Scientist: The surface this binder covers is a mostly helical patch of methionines and valines, bordered by charged side chains and loops. It belongs to a Ty3 transposon capsid-like protein domain-containing protein from Solanum.

The target sequence, possibly one domain of the protein, is: MLSQAVTNQVGQQRGARQEEADTSRIREFLRMNPPSFSGSSTTEDPKNFIEELKMVFNVMHVTDIVRVELAAYQLKNVARTWFDQWKGSRVEDAPPTSWACFEEAFLGRFFPR

The starting 71-residue minibinder is: NPNSSPFTEEDEELLREVYLKKASREAKKRKEKLEELGASPEQIEAALEKFYENMAEKYEETLEYLREARQ

This is the structural model for those sequences.
Amino acid sequence: MLSQAVTNQVGQQRGARQEEADTSRIREFLRMNPPSFSGSSTTEDPKNFIEELKMVFNVMHVTDIVRVELAAYQLKNVARTWFDQWKGSRVEDAPPTSWACFEEAFLGRFFPR
Amino acid sequence: NPNSSPFTEEDEELLREVYLKKASREAKKRKEKLEELGASPEQIEAALEKFYENMAEKYEETLEYLREARQ
């Protein structure tokens, strides 16, 4: 009884800590009012989107995987649909997407040449 | 662990650069919108001054938040 209650408390505390850390990271990111990118407008600058995000990520000291996740959060409309399709087309056992891989794919799609 | 790293003077300079780049982009959009709406030069100047004041306040709030979060 007591040991089960302690186990539940520890498990709940560990889960809460993980969720708090994820929420804190997203809150920190959004506080910097990062750029969004829709892919629907010819006035959008995909290189500037990447540049501003990289500056924000450097302040946050986040890893490559977290960078891709946060960037995806700022993709809207056409760009979000492209990201979901691009990520879903990767092989099942592929390693997690690196920032370099994402940046290359994104610019290839939205900044042609 | 990057999440436990203290907030350095280099990080503060980077944050300032983030806000300057954002402010430049948003100020240009606000000026263009005000011109489209027929605002006078004096109205545009006043609106941009208030905008830059608000951006400075947001920068300071974010700076304080990061310093506390990364103690």
């Amino acid at each position: 009884m007591l040991s089960q209650a302690v186990t539940n408390q520890v498990g709940q505390q560990r889960g809460a800590r993980q969720e708090e850390a994820d929420t804190s990271r997203i809150r920190e990111f959004l506080r910097m009012n990062p750029p969004s990118f829709s892919g629907s407008s010819t006035t959008e600058d995909p290189k500037n989107f990447i540049e501003e995000l990289k500056m924000v990520f450097n302040v946050m000291h986040v890893t490559d995987i977290v960078r891709v996740e946060l960037a995806a959060y700022q993709l809207k409309n056409v760009a979000r649909t492209w990201f979901d399709q691009w990520k879903g087309s990767r092989v099942e056992d592929a390693p997690p997407t690196s920032w370099a891989c994402f940046e290359e794919a994104f610019l290839g799609r939205f900044f042609p040449r | 662990n990057p999440n436990s790293s203290p907030f350095t003077e280099e990080d503060e300079e980077l944050l300032r650069e983030v806000y300057l780049k954002k402010a430049s982009r948003e100020a240009k959009k606000r000026k263009e919108k005000l011109e489209e709406l027929g605002a006078s030069p004096e109205q545009i100047e006043a609106a941009l001054e208030k905008f830059y004041e608000n951006m400075a306040e947001k920068y300071e709030e974010t700076l304080e938040y990061l310093r506390e979060a990364r103690q």

Colleague: The binder's first helix lies across target Met32, Met55, Val56 and Val59, while its second reaches target Glu28, Arg31 and His61. However plausible, all these structures and binding effects are computed, not measured. Each design is compared with its parent, the best so far.

Scientist: Do L14A, V18G, E61A and Y65M together gain affinity?

Colleague: No, predicted affinity falls sharply, and no reliable pose emerges. In the parent, binder Val18 rests on target Met55 and Val56, and binder Tyr65 on target Glu28 and Arg31; the other two contribute little contact. Glycine probably costs both packing and helix stability, but no single change can be blamed.

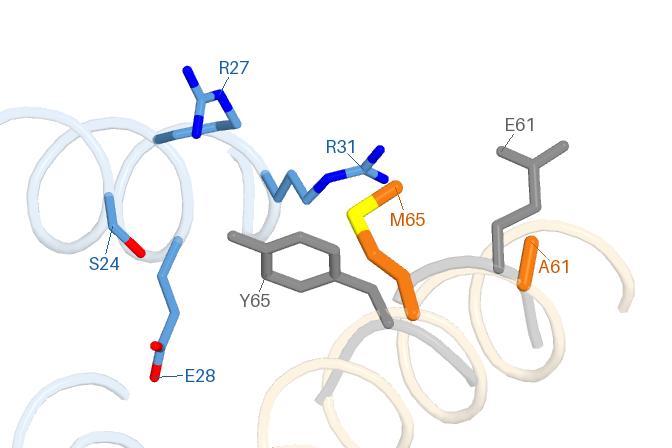
Y65M and E61A overlaid on the parent's pose near target Glu28 and Arg31, with old side chains gray, new ones orange and target residues blue. These views use one predicted model apiece and draw its polar contacts as dashes; the discussion ignores those that don't recur across predictions.

Scientist: Characterise the outcome of K21S with K22L.

Colleague: Impaired binding is predicted, with an uncertain pose. Binder Lys21 normally hydrogen-bonds to target Asn48 and pairs with Glu51, while binder Lys22 bonds to the target backbone at Met32 and Asn33. Serine likely lacks the reach, and leucine's side chain cannot donate hydrogen bonds.

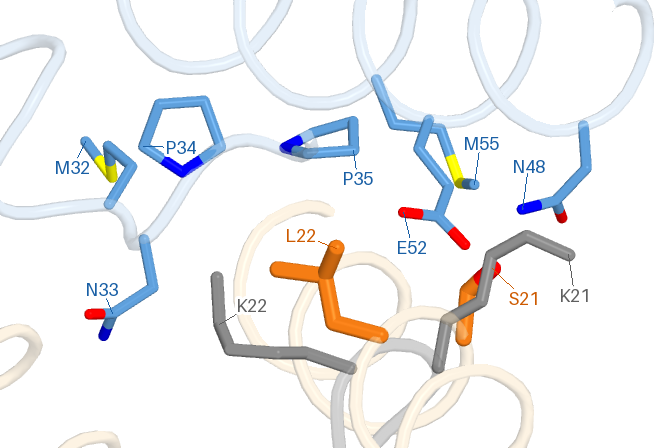
K21S and K22L near target Met32, Asn33, Asn48 and Glu52.

Scientist: Would ordering E36S give me a better binder?

Colleague: No, a roughly equivalent one is expected, so the parent stays. Neither side chain at this first-helix position holds a target contact. Binder Lys21 loses its hydrogen bond to target Asn48, apparently at little cost.

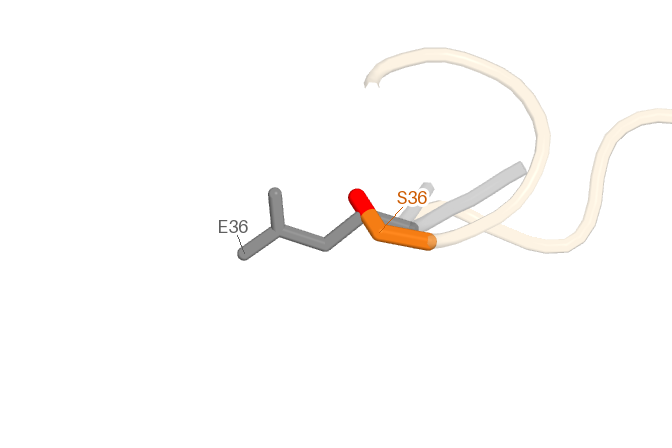
E36S with the parent overlaid on the new pose and no target residue close enough to draw.

Scientist: Would K21R with Y65D hurt the binder's grip?

Colleague: Yes, modelled binding weakens greatly, leaving no dependable pose. Arginine keeps the charge that binder Lys21 offers target Glu51, though with a different shape. Aspartate replaces the ring lying against target Glu28 and Arg31, and might repel that glutamate. Either change could be responsible.

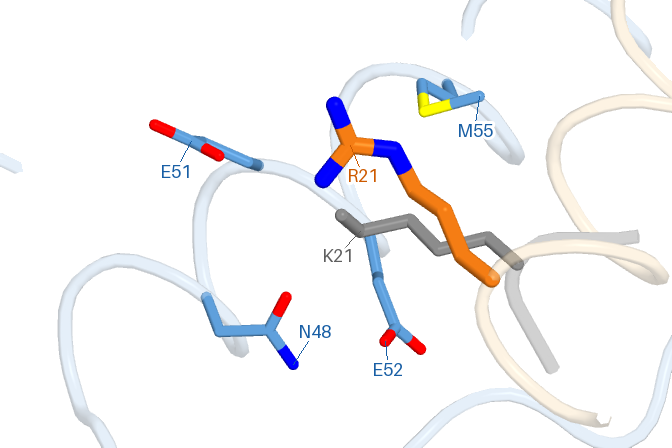
K21R near target Asn48, Glu51, Glu52 and Met55.

Scientist: Is R25K with Y65R a gain in affinity?

Colleague: No, computed affinity drops steeply, and the binder's placement is unclear. Binder Arg25 forms a salt bridge with target Glu52 that lysine may reproduce poorly. Replacing binder Tyr65 with arginine could also bring positive charge against target Arg31.

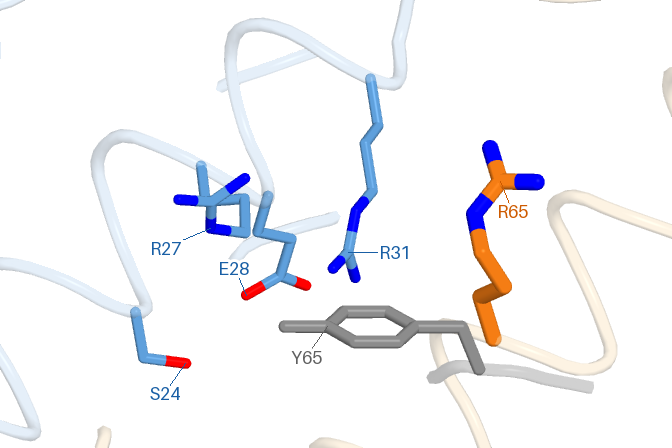
Y65R near target Arg27, Glu28 and Arg31.

Scientist: How would you describe binding with K21I and E61F?

Colleague: Severely impaired in the prediction, without a settled pose. Isoleucine cannot make binder Lys21's polar bonds to target Asn48 and Glu51. Binder Glu61 has no lasting contact, so the lysine is the likelier loss, though the changes aren't separated.

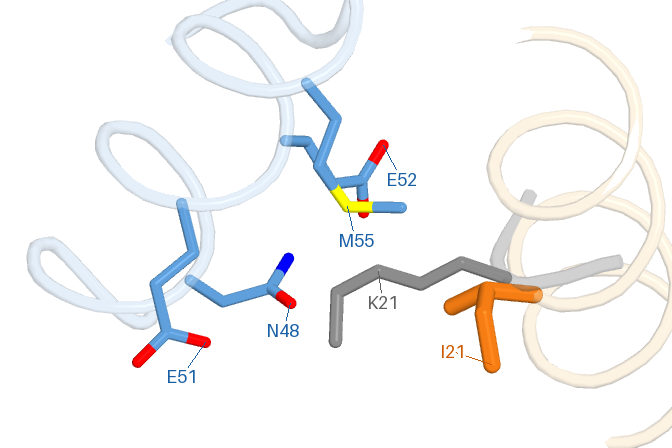
K21I overlaid on the parent's pose near target Asn48, Glu51, Glu52 and Met55.

Scientist: Would S5D give me a better binder than I have now?

Colleague: Yes, a better one is predicted, and it becomes the parent. Ser5, in the binder's opening loop, has no stable partner. Aspartate forms a salt bridge with target Arg25, and both hydrogen-bonds to and rests against target His61. A short acid appears to suit this basic edge of the site.

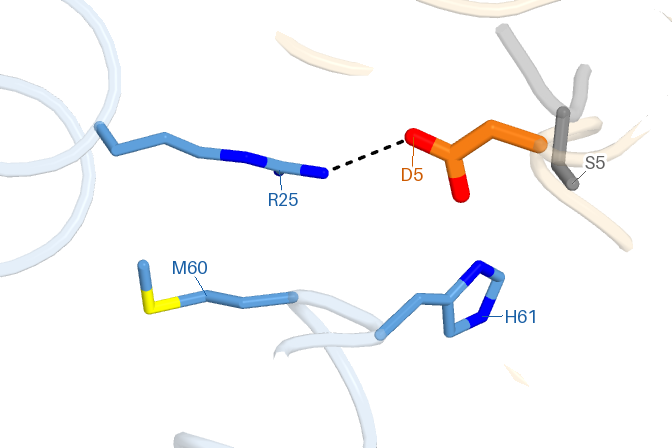
S5D near target Arg25, Met60 and His61.

Scientist: Would L15Y with R70I loosen the grip?

Colleague: Yes, much weaker binding is expected, with no trustworthy pose. Binder Leu15 sits against target Val59, where tyrosine may fit poorly. Binder Arg70, although near the like-charged target Arg25, lies on target Met60 and hydrogen-bonds to His61 and the Val59 backbone. Isoleucine cannot supply those bonds.

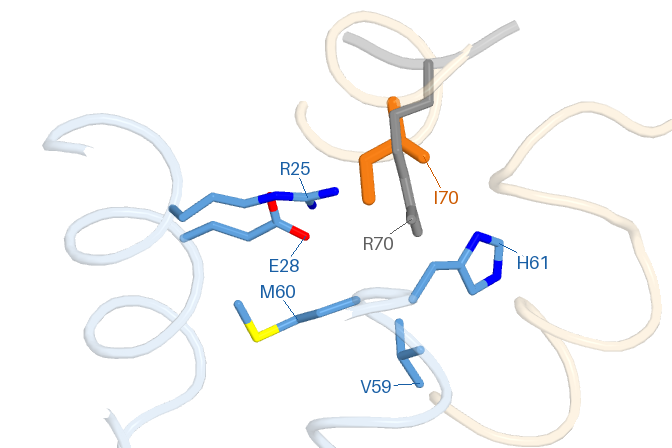
R70I overlaid on the parent's pose near target Arg25, Val59, Met60 and His61.

Scientist: Do D5L, F7H, D11F and L66I raise affinity?

Colleague: No, they greatly reduce predicted affinity and leave the pose unresolved. Binder Asp5 and Asp11 both hydrogen-bond to target His61, and hydrophobic replacements would forfeit that, plus Asp5's salt bridge. Binder Phe7 only grazes target Val59, and binder Leu66 meets target Glu28, but those changes may contribute too.

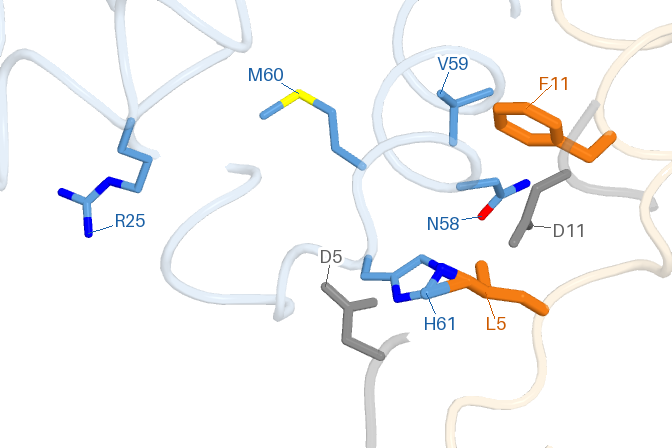
D11F and D5L near target Arg25, Val59 and His61.

Scientist: Characterise V18A with T62I.

Colleague: Binding is predicted to suffer. At binder position 18, alanine still reaches target Met55 but loses Val56. At binder position 62, isoleucine settles against target Met32, which threonine only brushes. That seemingly fails to offset the losses, which include binder Lys21's packing against target Glu51 and Glu52, and binder Lys22's bond to the target Met32 backbone.

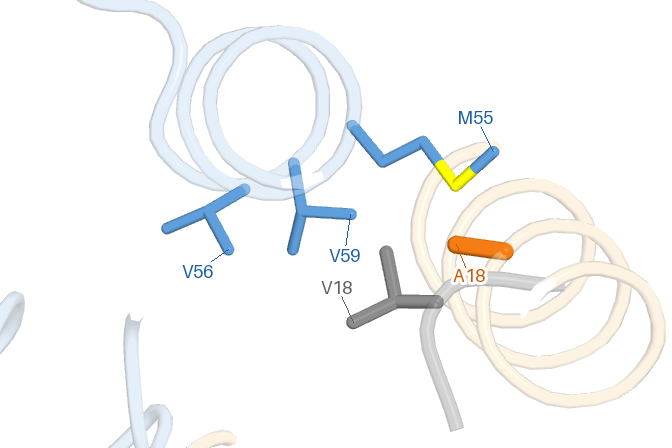
V18A near target Met55, Val56 and Val59.

Scientist: Would ordering L15K with R70N get me a better binder?

Colleague: No, a far worse one is predicted, with no clear docking position. Lysine would put charge where binder Leu15 covers target Val59, probably an expensive burial. Asparagine may be too short to reproduce binder Arg70's contacts with target Val59, Met60 and His61.

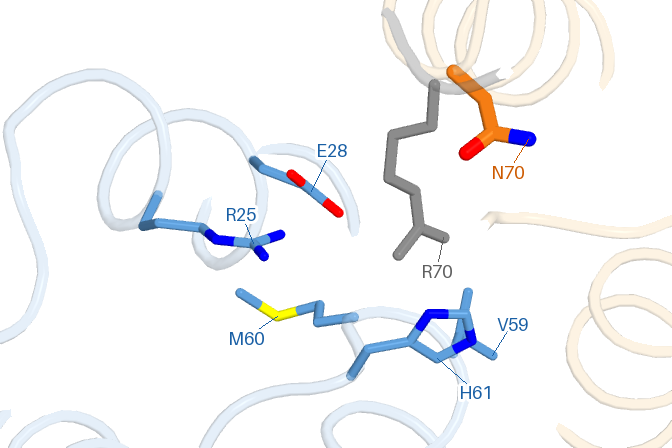
R70N overlaid on the parent's pose near target Val59, Met60 and His61.

Scientist: Would M55E with K58D hurt the grip?

Colleague: No, modelled binding improves, and both changes carry forward. Neither original second-helix residue holds a target contact; afterwards, binder Asp58 just brushes target Arg31. Binder Arg25 gains contact with target Pro35 and a bond to the Asn33 backbone. Binder Lys22 trades its bond to target Met32 for packing, while binder Lys21 stops packing against target Glu51. Added negative charge may suit target Arg31 and subtly reseat the binder.

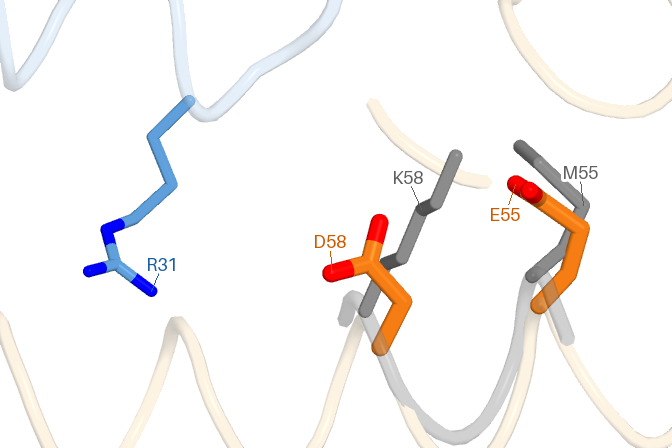
K58D and M55E with target Arg31.

Scientist: Do E26I, E32A, E36S and F51H bring a gain in affinity?

Colleague: Yes, predicted affinity improves, making this the parent. Binder Glu26 only skims target Asn33 beforehand, and none of the new side chains keeps a target contact. The contacts don't explain this gain.

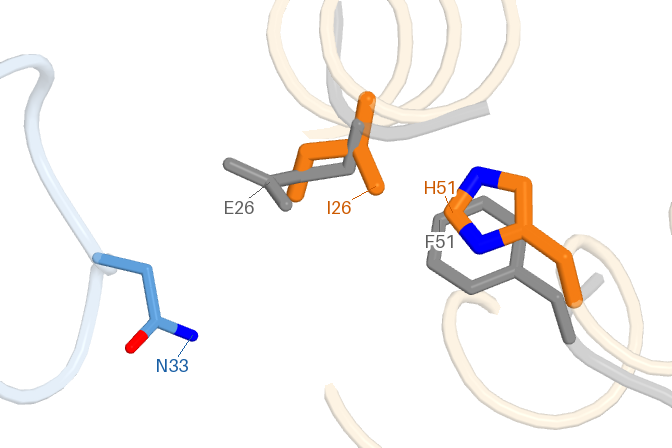
E26I and F51H with target Asn33.

Scientist: What is the binding outcome of K22F, R25M, Y65I and L66I?

Colleague: Heavily impaired, as computed, and the pose is doubtful. Methionine cannot replace binder Arg25's salt bridge to target Glu52 or its bond to the Asn33 backbone. The other changes alter residues lying against target Met32, Asn33, Arg31 and Glu28, so both binder helices may lose their footing.

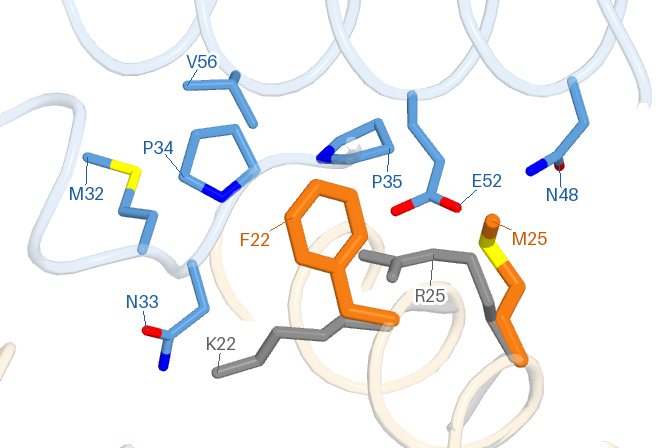
K22F and R25M overlaid on the parent's pose near target Met32, Asn33, Pro35 and Glu52.

Scientist: Would L14R, E61A, L66F and R70D make a better binder to order?

Colleague: No, it is predicted to be about equivalent, and the parent stays. Binder Asp70 loses arginine's contacts with target Glu28, Val59, Met60 and His61. Binder Arg14 only grazes target Asn58, where leucine packs, and binder position 61 remains marginal. Binder Asp5 also loses its hydrogen bond, and binder Leu15 its contact with target Met32. However, binder position 66 shifts from target Glu28 onto Met32 and Val59, and binder Tyr65 gains packing and a hydrogen bond with target Glu28. These gains may balance the losses.

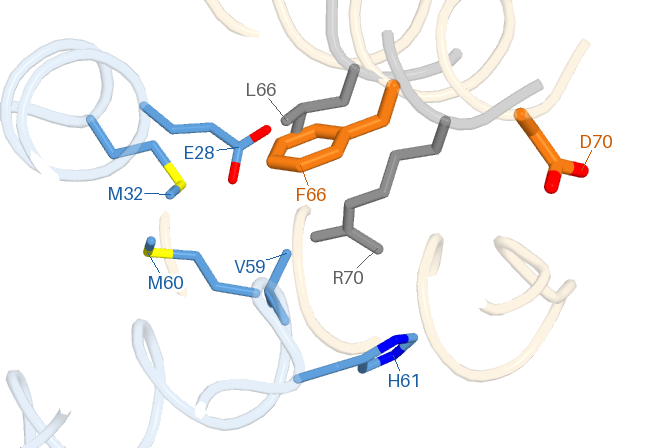
L66F and R70D near target Glu28, Met32, Val59 and His61.

Scientist: Would D5S, L14A, L15F and K22F weaken the hold?

Colleague: Yes, predicted binding is far weaker. Binder Phe15 keeps leucine's partners, and binder Phe22 extends beyond target Met32 and Asn33 to Pro35, Glu52 and Val56. But binder Ser5 scarcely reaches target His61, binder Ala14 leaves target Asn58, and binder Arg25 loses its bond to the target Asn33 backbone. Wider packing apparently does not make up for those losses.

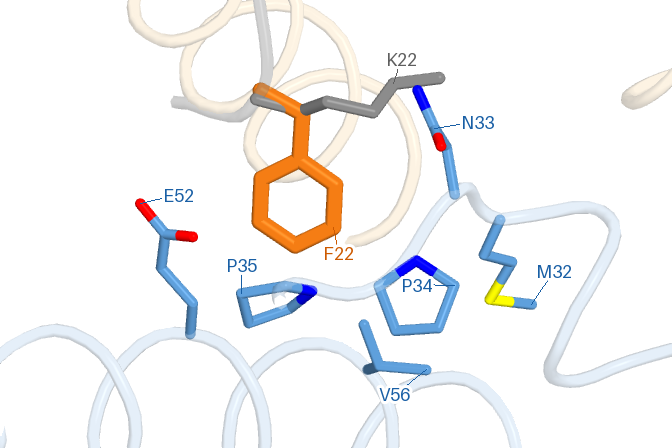
K22F near target Met32, Asn33, Pro35, Glu52 and Val56.

Scientist: Do D11Q, L14T, V18M and R70L increase affinity?

Colleague: No, expected affinity falls a long way, without a credible pose. Binder Asp11 and Arg70 both hydrogen-bond to target His61 in the parent, and binder Leu14 rests on target Asn58. Disturbing these may be costly, and methionine could crowd target Met55 and Val56, but the effects can't be separated.

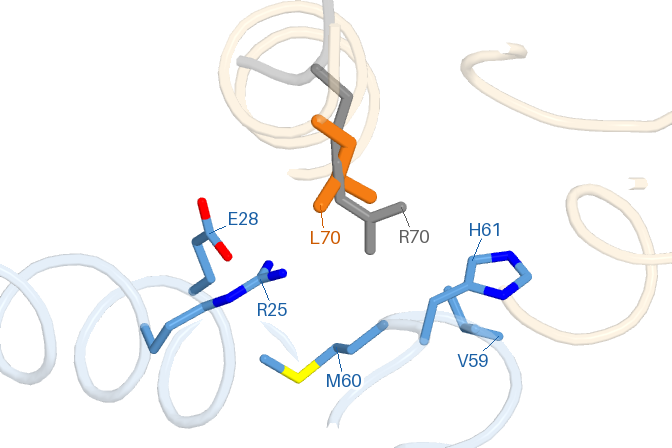
R70L near target Glu28, Val59, Met60 and His61.

Scientist: Which design is best overall?

Colleague: The one carrying S5D, E26I, E32A, E36S, F51H, M55E and K58D. It is predicted to be far better than the start, with a confidently modelled interface.

Its sequence is: NPNSDPFTEEDEELLREVYLKKASRIAKKRKAKLESLGASPEQIEAALEKHYENEAEDYEETLEYLREARQ

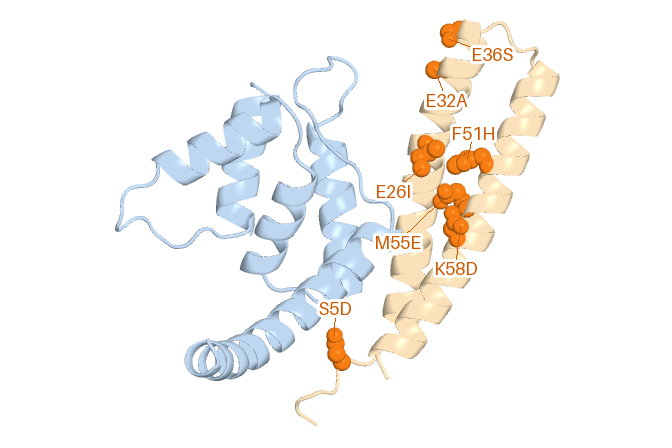
The final complex, with the target pale blue, the binder pale orange and side chains that differ from the start as orange spheres.

Scientist: What does this target want from a binder?

Colleague: The predictions favor aspartates at binder positions 5 and 11, facing target His61, and aliphatic binder residues Leu14, Leu15 and Val18 over target Asn58 and the methionine and valine patch. They favor the binder's long, basic Lys21, Lys22 and Arg25 beside target Glu51, Glu52 and the Asn33 loop. On the binder's second helix, they favor Tyr65 against target Arg31, a hydrophobic residue at 66, and acids together at 55 and 58. Binder Arg70 suits target Glu28 and His61, though a design with Phe66 manages without it.

The predictions discourage shrinking binder Val18, putting charge or bulk at Leu15, replacing Tyr65, or making the binder's polar anchors hydrophobic. Most of this is inferred from combined changes; only S5D shows its benefit in isolation.